# Fitting an antibody to a charged face of a DUF721 protein

The surface this antibody covered was mostly helical and rich in charged side chains, with adjoining strands and loops. It belonged to a DUF721 domain-containing protein from a Planctomycetota bacterium. All structures and changes in binding described here came from computation, not experiment.

Target sequence: MDSSRHGNPVLVREYISRLLHQRGWTRTSEYRAVFSAWERTIPESIAKRSKPVSFRSGRLIVVVSSAPLLDELRCFRSSEFLNLLNSDLGSHPESRNVVVQKLVFKSA

Starting antibody Fv: VH: EVQLVESGGGLVQPGGSLRLSCAASGFTISSKRMHWVRQAPGKGLEWVAYILASQDYASYADSVKGRFTISADTSKNTAYLQMNSLRAEDTAVYYCARFVVDFYSDVLKAYWGQGTLVTVSS VL: DIQMTQSPSSLSASVGDRVTITCRASQSVYSDLAWYQQKPGKAPKLLIYSASSLQSGVPSRFSGSGSGTDFTLTISSLQPEDFATYYCQQDASTLLTFGQGTKVEIK

Structure prediction before any mutation:
């Protein structure tokens, strides 16, 4: 009659779901969170002229539309933008454990 | 063709409220930032706020923070500026604006509405 | 906030004159600087973006120069339709700021 305490399928499903979140869906959520933080926090001139394309192992790759902009970003603004991104990620509950360790800018 | 059309301006008493609308056509408002900029009579341009509708995220100038709320209804392709606790210094023409870059050509285009006048006066 | 200071606040000039307007930022805005023209009762019109790039459809008598903190808008030969107020605007930060404007009047 009541077997909910022995071999409960709900507990197995919750465990499997948690594993999937940690392995695949967590990685998917991380790059989406980082890409969204880029769009929220990066200065207007940069946000509209750049595309984040990859986030792996703490490394965010951003493609930019012009060589002068690329030089501005590489030479002067990487630390500023890391601080902006990580402050924004830390202020949202869904991304508090996500950290961008390095920004890499590439030409399109 | 991209167009922005503001509406909802008018005369309101100090401490009152007003909601401005910015109806957009030729693009989807959720894709990039949408701005409000105001200009007091005989004065310069002052940035007010922007929204990134896809994330329900907004940023405000200090002068309006806590009193104004920017929002969007993507089904109507319309941004809104809810103005509460209005003061005489909020009297201005209010513009909505959008700044778009063609990523590959790096050509910028700026789109502005015609403006809507808000007068805050006894 | 990055403050933008324009000079002069107004000027009078004759048709054919070379007109120079300056804009100074309180900190580096790199080349993330735009110039707008505004006529009475109209929305601002973009002239120059990225400090020196001329917007499509804008006459070649308009030019922009500078980087960092000091920027210049030049009208090489002023025309009657150039009666307007000119604004610089930075977008190097997440908060946009404008200069206070320069009114250009024809003598």
């Amino acid at each position: 009659m009541d077997s909910s305490r022995h071999g409960n399928p709900v507990l197995v499903r919750e465990y499997i779901s948690r594993l999937l979140h940690q392995r695949g869906w967590t990685r998917t959520s991380e790059y989406r969170a980082v890409f969204s933080a880029w769009e929220r926090t990066i200065p207007e001139s940069i946000a509209k002229r750049s595309k984040p394309v990859s986030f792996r192992s703490g490394r965010l790759i951003v493609v930019v539309s012009s060589a002068p902009l690329l030089d501005e970003l590489r030479c002067f603004r990487s630390s500023e933008f890391l601080n902006l991104l990580n402050s924004d990620l830390g202020s949202h509950p869904e991304s508090r454990n996500v950290v961008v360790q390095k920004l890499v800018f590439k030409s399109a | 063709e991209v167009q922005l059309v503001e509406s909802g301006g008018g005369l309101v008493q100090p401490g009152g409220s007003l909601r401005l609308s910015c109806a957009a056509s030729g693009f989807t408002i959720s894709s990039k930032r949408m701005h409000w900029v105001r200009q007091a009579p005989g004065k310069g341009l002052e940035w007010v706020a922007y929204i990134l509708a896809s994330q329900d995220y907004a940023s405000y100038a200090d002068s309006v923070k806590g009193r104004f709320t920017i929002s969007a209804d993507t089904s109507k392709n319309t941004a809104y500026l809810q103005m509460n606790s209005l003061r005489a210094e909020d009297t201005a023409v209010y513009y909505c604006a959008r700044f778009v870059v063609d990523f590959y050509s790096d050509v910028l285009k700026a789109y502005w509405g015609q403006g809507t006048l808000v007068t805050v006066s006894s | 906030d990055i403050q933008m200071t324009q000079s002069p606040s107004s000027l009078s000039a004759s048709v054919g004159d070379r007109v120079t307007i300056t804009c100074r930022a309180s900190q580096s805005v790199y080349s993330d600087l735009a110039w707008y023209q505004q006529k009475p009762g109209k929305a601002p019109k973009l002239l120059i973006y990225s400090a020196s790039s001329l917007q499509s459809g804008v006459p070649s008598r308009f030019s922009g120069s500078g980087s960092g903190t000091d920027f210049t808008l030049t009208i090489s030969s002023l025309q009657p339709e150039d009666f307007a107020t000119y604004y610089c605007q930075q977008d190097a930060s997440t908060l946009l700021t404008f200069g206070q404007g320069t009114k250009v009047e024809i003598k």

Numbering runs sequentially along each chain, without an antibody scheme. Initially, the heavy chain covered target residues around Arg40, Glu44 and Arg49, while the light chain reached target Ser45, Glu72, Phe76 and Arg77. Each trial modified the best design so far, called the reference, and was compared with it.

## Trial 1: Light-chain position 93

Light-chain p.Ser93Tyr ranked better and became the reference. Serine had only brushed target Pro43, whereas the larger tyrosine also grazed Arg77 and Glu80. Next door, light-chain Thr94 gained a hydrogen bond to the backbone of target Thr41, so the benefit may have come partly from how the loop settled.

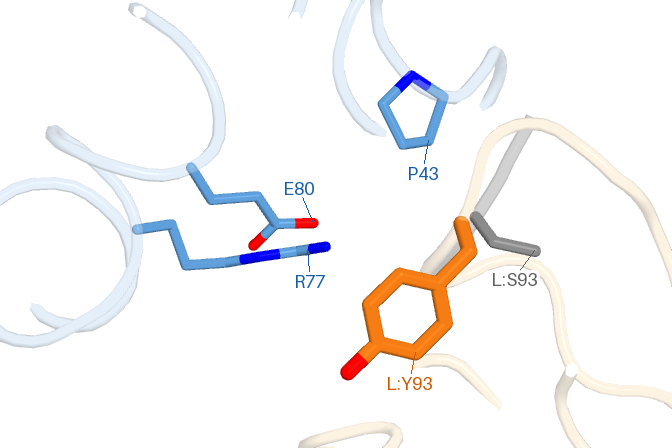
Light-chain p.Ser93Tyr, with the old side chain gray, the new one orange, and target Pro43, Arg77 and Glu80 blue. Each close-up shows one of several predicted models, with close polar atoms joined by dashes; only those that persist from model to model count as bonds in the text.

## Trial 2: Heavy-chain positions 50, 106 and 108

Heavy-chain p.Tyr50Trp + p.Asp106Gly + p.Leu108Tyr brought a predicted gain, and all three were kept. Position 50 traded a hydrogen bond to the target Arg40 backbone for a glancing contact, and position 106 lost its salt bridge with target Arg49. The new Tyr108 brushed target Ser45, where leucine had made no lasting contact.

Meanwhile, the backbone of heavy-chain Phe99 gained a hydrogen bond to target Lys48. That may have offset the losses, but no single substitution could be credited.

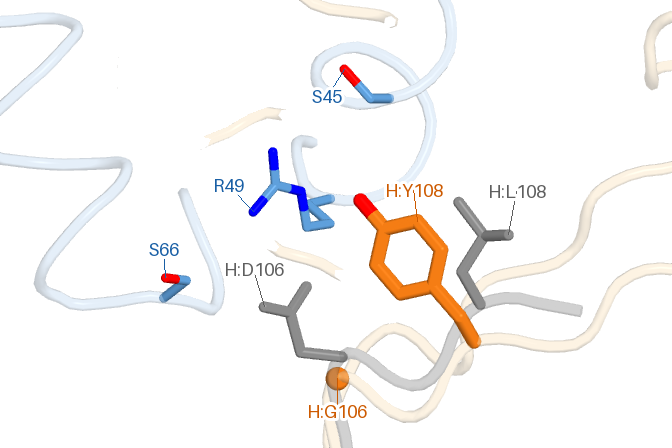
Heavy-chain p.Asp106Gly + p.Leu108Tyr near target Ser45, Arg49 and Ser66.

## Trial 3: Heavy-chain positions 33, 103 and 104

Heavy-chain p.Arg33Tyr + p.Phe103Tyr + p.Tyr104Arg ranked far worse. In the reference, heavy-chain Arg33 hydrogen-bonded to the backbone of target Glu39 and Ile42, heavy-chain Phe103 lay against target Arg49, Ser50, Lys51, Ser65 and Ala108, and heavy-chain Tyr104 skimmed target Lys51. The variant could not be placed reliably, leaving the cause unresolved.

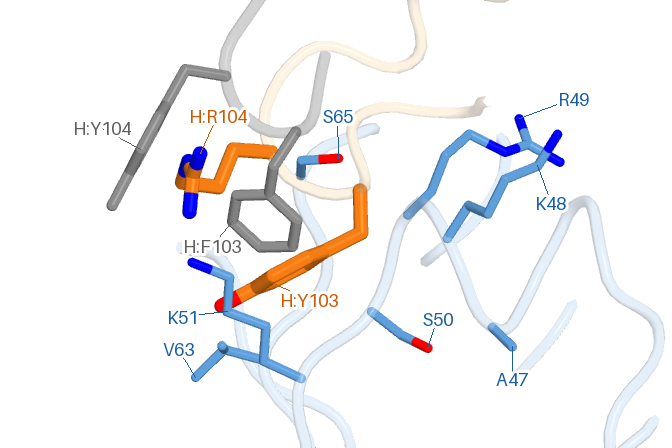
Heavy-chain p.Phe103Tyr + p.Tyr104Arg overlaid on the reference pose, near target Arg49, Lys51 and Ser65.

## Trial 4: Light-chain position 32

Light-chain p.Asp32Thr came out ahead in the prediction and was carried forward. Aspartate had formed a salt bridge with target Arg49 but also sat near the negatively charged target Glu72. Neutral threonine merely grazed target Ser45, and the backbones of heavy-chain Phe103 and Tyr104 gained hydrogen bonds to target Arg49. Those bonds and the relief of repulsion plausibly outweighed the lost salt bridge, although light-chain Asp91 now approached the like-charged target Glu44.

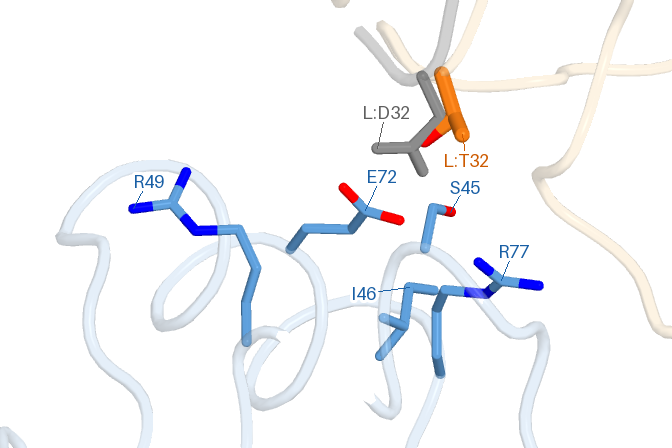
Light-chain p.Asp32Thr among target Ser45, Arg49, Glu72 and Arg77.

## Trial 5: Heavy-chain position 103

On its own, heavy-chain p.Phe103Tyr produced a predicted loss. The ring kept most of its packing but lost target Ala108. The backbone hydrogen bonds from heavy-chain positions 103 and 104 to target Arg49 also disappeared, as did heavy-chain Leu52's packing against target Arg40. Accommodating the extra hydroxyl may have nudged the loop out of place.

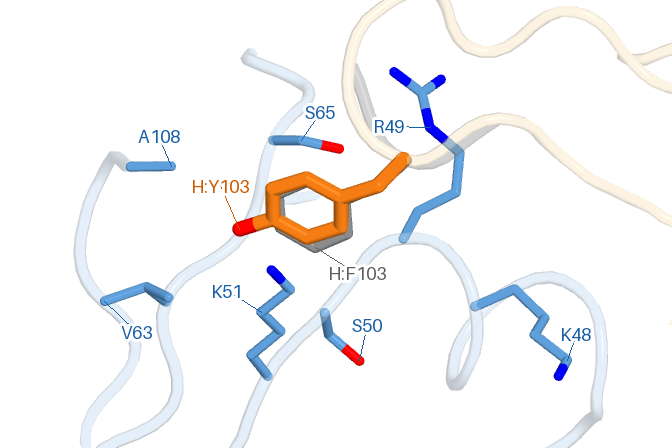
Heavy-chain p.Phe103Tyr beside target Arg49, Ser65 and Ala108.

## Trial 6: Heavy-chain positions 35 and 57, light-chain position 93

Heavy-chain p.His35Tyr + p.Tyr57Gln + light-chain p.Tyr93Trp fell far behind in the prediction. The histidine had hydrogen-bonded to target Glu44, the heavy-chain tyrosine had rested against target Arg40, and the light-chain tyrosine had made only glancing contacts. No trustworthy complex emerged to show which change mattered.

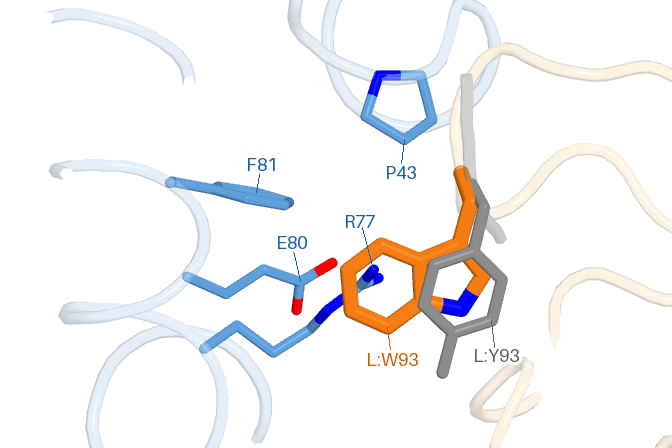
Light-chain p.Tyr93Trp overlaid on the reference pose, near target Pro43, Arg77, Glu80 and Phe81.

## Trial 7: Heavy-chain positions 52, 57 and 100

Heavy-chain p.Leu52Phe + p.Tyr57Leu + p.Val100Pro gave a large predicted loss. Heavy-chain Leu52 and Tyr57 had both leaned on target Arg40, while heavy-chain Val100 brushed target Lys48. Reshaping that packing or constraining the loop with proline could each have hurt, but the variant's placement was too uncertain to tell.

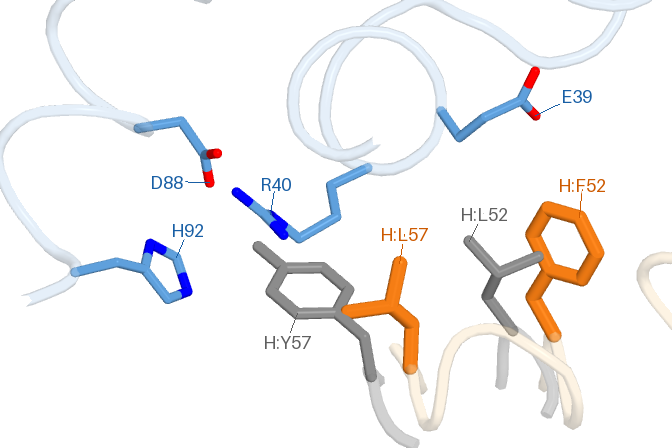
Heavy-chain p.Leu52Phe + p.Tyr57Leu with target Glu39, Arg40, Asp88 and His92.

## Trial 8: Heavy-chain position 52

With heavy-chain p.Leu52Val, the design ranked far worse. Leucine had packed against target Glu39 and Arg40, whereas valine held no steady contact, probably because it was too short. The antibody shifted, losing hydrogen bonds from heavy-chain Arg33, Gln55 and Phe103 to target Ile42, Ser36 and Arg49, respectively.

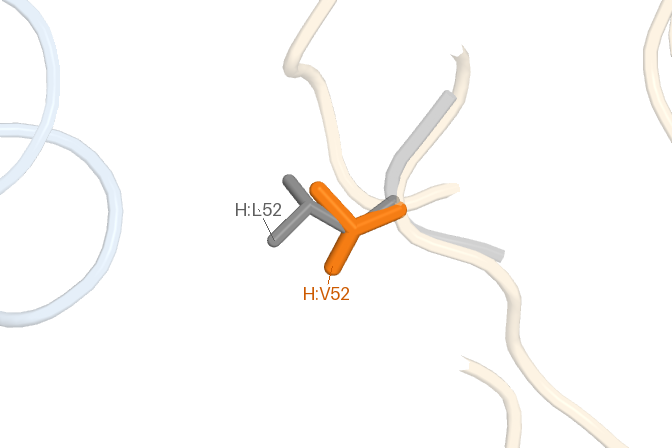
Heavy-chain p.Leu52Val, with the reference antibody overlaid on the new pose and no target residue close enough to draw.

## Trial 9: Heavy-chain position 106

Heavy-chain p.Gly106Gln ranked about the same and was not adopted. Glycine had scarcely reached target Arg49, while glutamine packed against it and Ser66 and hydrogen-bonded to Ser65. Heavy-chain Phe103 also picked up target Val63, but it and heavy-chain Tyr104 lost their backbone bonds to target Arg49. The gains and losses apparently cancelled.

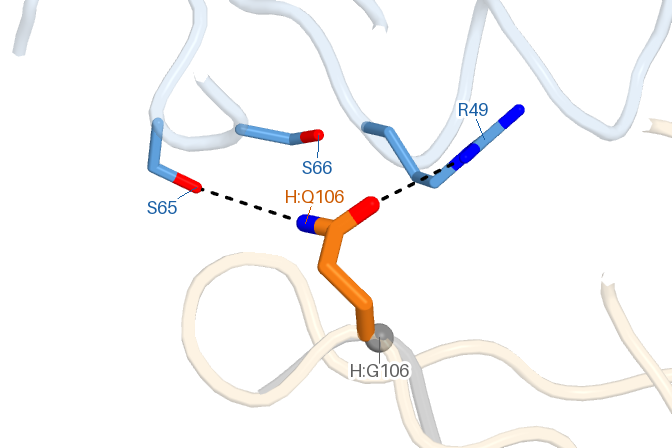
Heavy-chain p.Gly106Gln beside target Arg49, Ser65 and Ser66.

## Trial 10: Heavy-chain position 104

Heavy-chain p.Tyr104Phe left the prediction essentially unchanged, so tyrosine stayed. Both residues hydrogen-bonded to target Arg49 through their backbone, which likely explains why the side-chain hydroxyl mattered little.

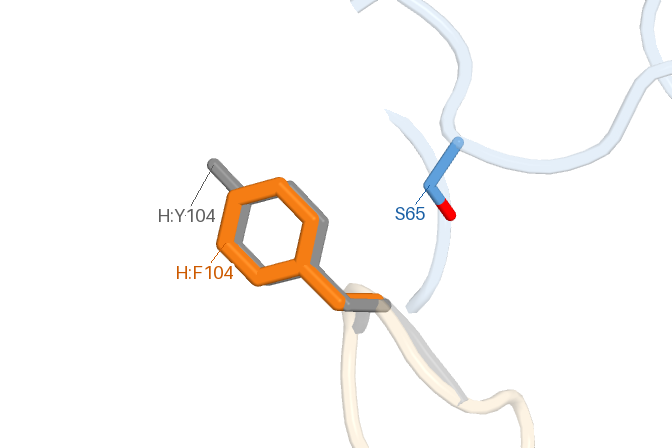
Heavy-chain p.Tyr104Phe near target Ser65.

## Trial 11: Light-chain position 30

Light-chain p.Tyr30Val came out far behind in the prediction. Tyrosine had spread across target Glu72, Phe76 and Arg77, but valine reached only Glu72. Hydrogen bonds from heavy-chain Tyr104 to target Arg49 and light-chain Thr94 to target Thr41 also vanished. New packing elsewhere, including light-chain Tyr93 against target Arg77, seemingly could not replace the broad ring.

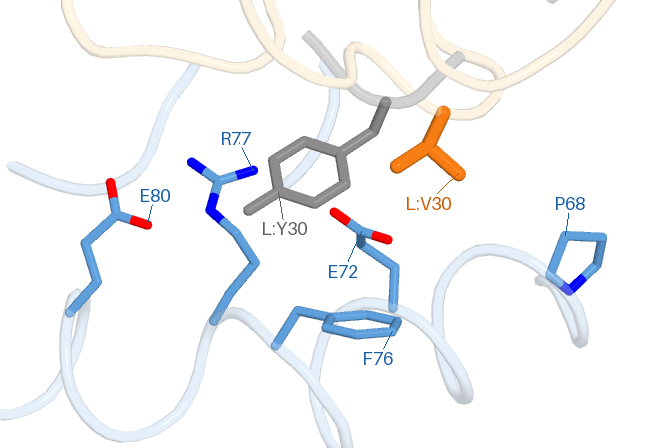
Light-chain p.Tyr30Val facing target Glu72, Phe76 and Arg77.

## Trial 12: Heavy-chain position 33

Heavy-chain p.Arg33Thr caused a large predicted loss, with no dependable placement on the target. Arginine had lain against target Glu44 while bonding to the backbone of Glu39 and Ile42. Its long side chain ends in hydrogen-bond donors suited to backbone carbonyls, which threonine probably could not reach.

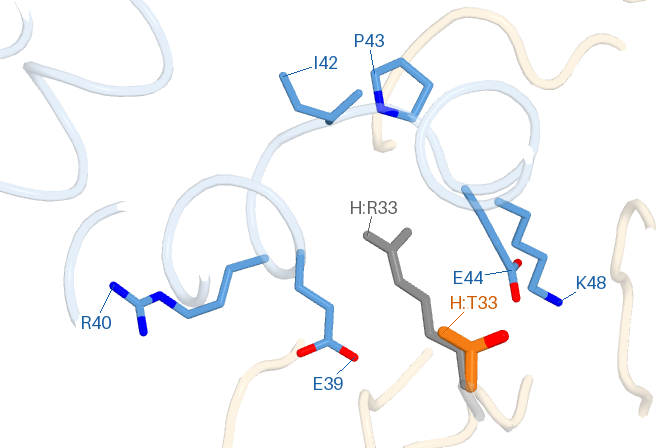
Heavy-chain p.Arg33Thr overlaid on the reference pose, near target Glu39, Ile42 and Glu44.

## Trial 13: Heavy-chain position 103

Heavy-chain p.Phe103Met ranked worse. Methionine retained packing against target Arg49 and Ser50 but not Lys51, Ser65 or Ala108. Heavy-chain Tyr104 took up contact with target Ser65, yet the loop's backbone bonds to target Arg49 were lost. A flexible chain appeared to fill this site less well than a flat ring.

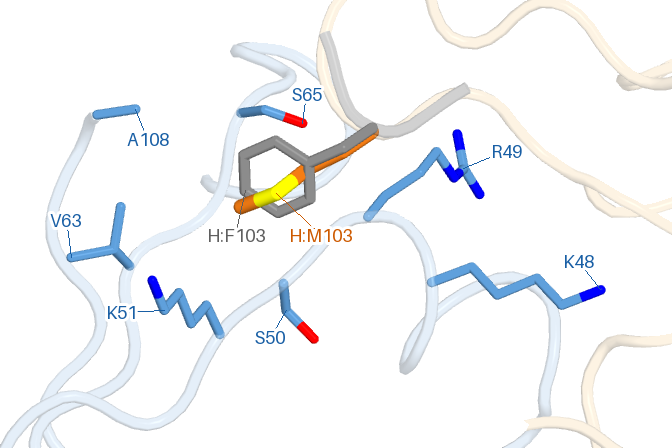
Heavy-chain p.Phe103Met among target Arg49, Ser50, Lys51, Ser65 and Ala108.

## Trial 14: Heavy-chain positions 32 and 33, light-chain position 32

Together, heavy-chain p.Lys32Asn + p.Arg33His + light-chain p.Thr32Leu ranked far worse and yielded no convincing complex. The lysine and threonine had only grazed target Lys48 and Ser45, respectively. Given trial 12, losing the arginine's hydrogen bonds was the likeliest cause, though this combination did not isolate it.

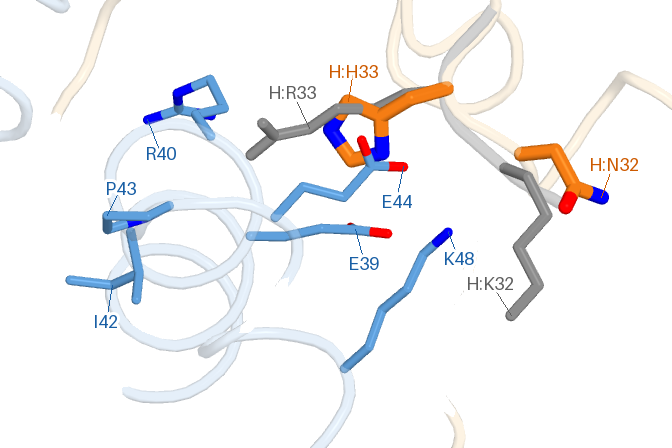
Heavy-chain p.Lys32Asn + p.Arg33His overlaid on the reference pose, near target Glu39, Glu44 and Lys48.

## Trial 15: Heavy-chain positions 100, 101 and 106

Heavy-chain p.Val100Gly + p.Val101Ile + p.Gly106Asp finished far behind in the prediction. Position 101 kept its packing against target Arg49 but lost Lys48. Positions 100 and 106 remained marginal, and the restored aspartate did not recover its salt bridge. Heavy-chain Phe103 lost its bond to target Arg49 and packing against Ala108, while heavy-chain Leu52 left target Arg40, suggesting a wider disturbance.

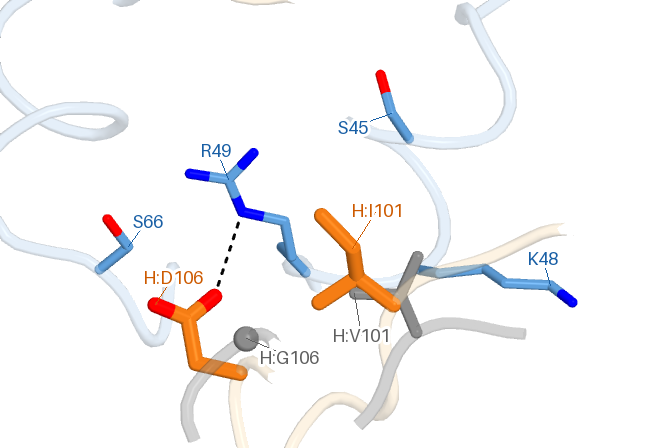
Heavy-chain p.Val101Ile + p.Gly106Asp beside target Lys48, Arg49 and Ser66.

## Trial 16: Heavy-chain positions 102 and 103, light-chain position 30

Heavy-chain p.Asp102Asn + p.Phe103Arg + light-chain p.Tyr30Arg led to a large predicted loss. The aspartate had only skimmed target Arg49, but both rings had packed broadly. Replacing them with positive charges near target Arg49, Lys51 and Arg77 may have cost packing and added repulsion, although no reliable structure emerged to check this.

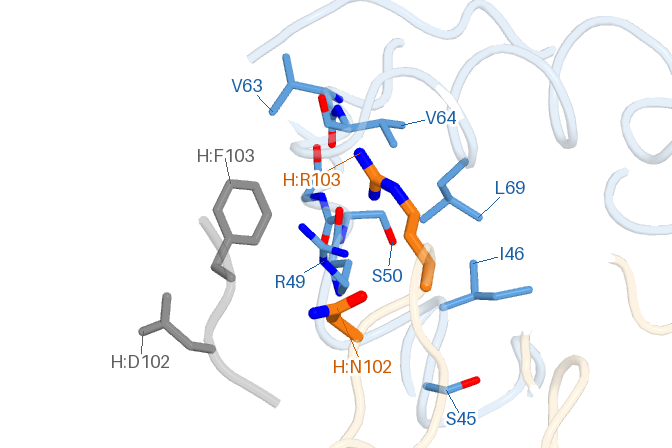
Heavy-chain p.Asp102Asn + p.Phe103Arg overlaid on the reference pose, near target Arg49, Lys51 and Val63.

## Trial 17: Heavy-chain position 57

Heavy-chain p.Tyr57Leu alone ranked far worse and left the antibody's position uncertain. Tyrosine had rested against target Arg40, and aromatic rings suit arginine's flat, charged end in a way leucine probably could not match. This substitution could have been enough to explain trial 7.

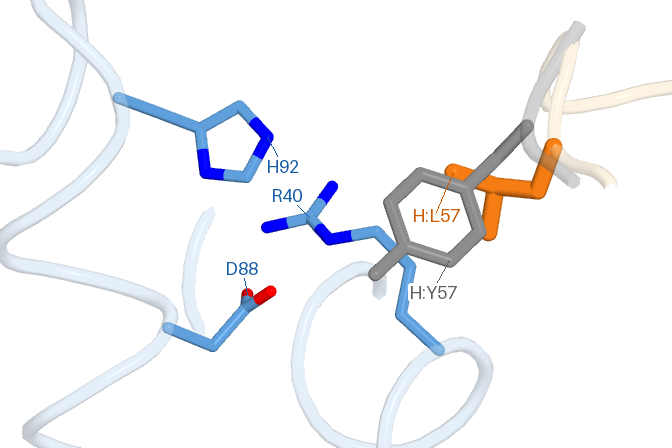
Heavy-chain p.Tyr57Leu with target Arg40, Asp88 and His92.

## The best design

The reference from trial 4 remained the best, carrying heavy-chain p.Tyr50Trp + p.Asp106Gly + p.Leu108Tyr and light-chain p.Asp32Thr + p.Ser93Tyr. It ranked far better than the start, with moderate confidence in its predicted interface.

Final sequence: VH: EVQLVESGGGLVQPGGSLRLSCAASGFTISSKRMHWVRQAPGKGLEWVAWILASQDYASYADSVKGRFTISADTSKNTAYLQMNSLRAEDTAVYYCARFVVDFYSGVYKAYWGQGTLVTVSS VL: DIQMTQSPSSLSASVGDRVTITCRASQSVYSTLAWYQQKPGKAPKLLIYSASSLQSGVPSRFSGSGSGTDFTLTISSLQPEDFATYYCQQDAYTLLTFGQGTKVEIK

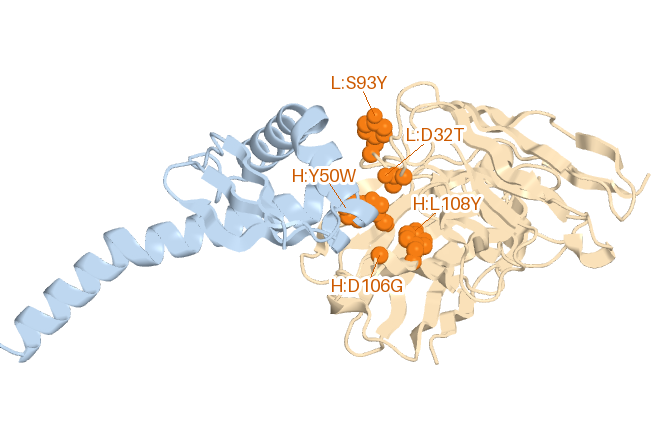
The final complex, with the target pale blue, the antibody pale orange and side chains that differ from the start as orange spheres.

## What this target wants from a binder

The predictions favored arginine at heavy-chain 33 to reach the target backbone, with leucine at heavy-chain 52 and tyrosine at heavy-chain 57 around target Arg40. They preferred phenylalanine to tyrosine or methionine at heavy-chain 103, and a broad ring at light-chain 30 across target Glu72, Phe76 and Arg77.

Around those anchors, they favored neutral threonine at light-chain 32, tyrosine at light-chain 93, and a third heavy-chain loop whose backbone bonded to target Lys48 and Arg49. The changes to avoid were shortening the anchors, removing their rings, or placing a negative charge beside target Glu72.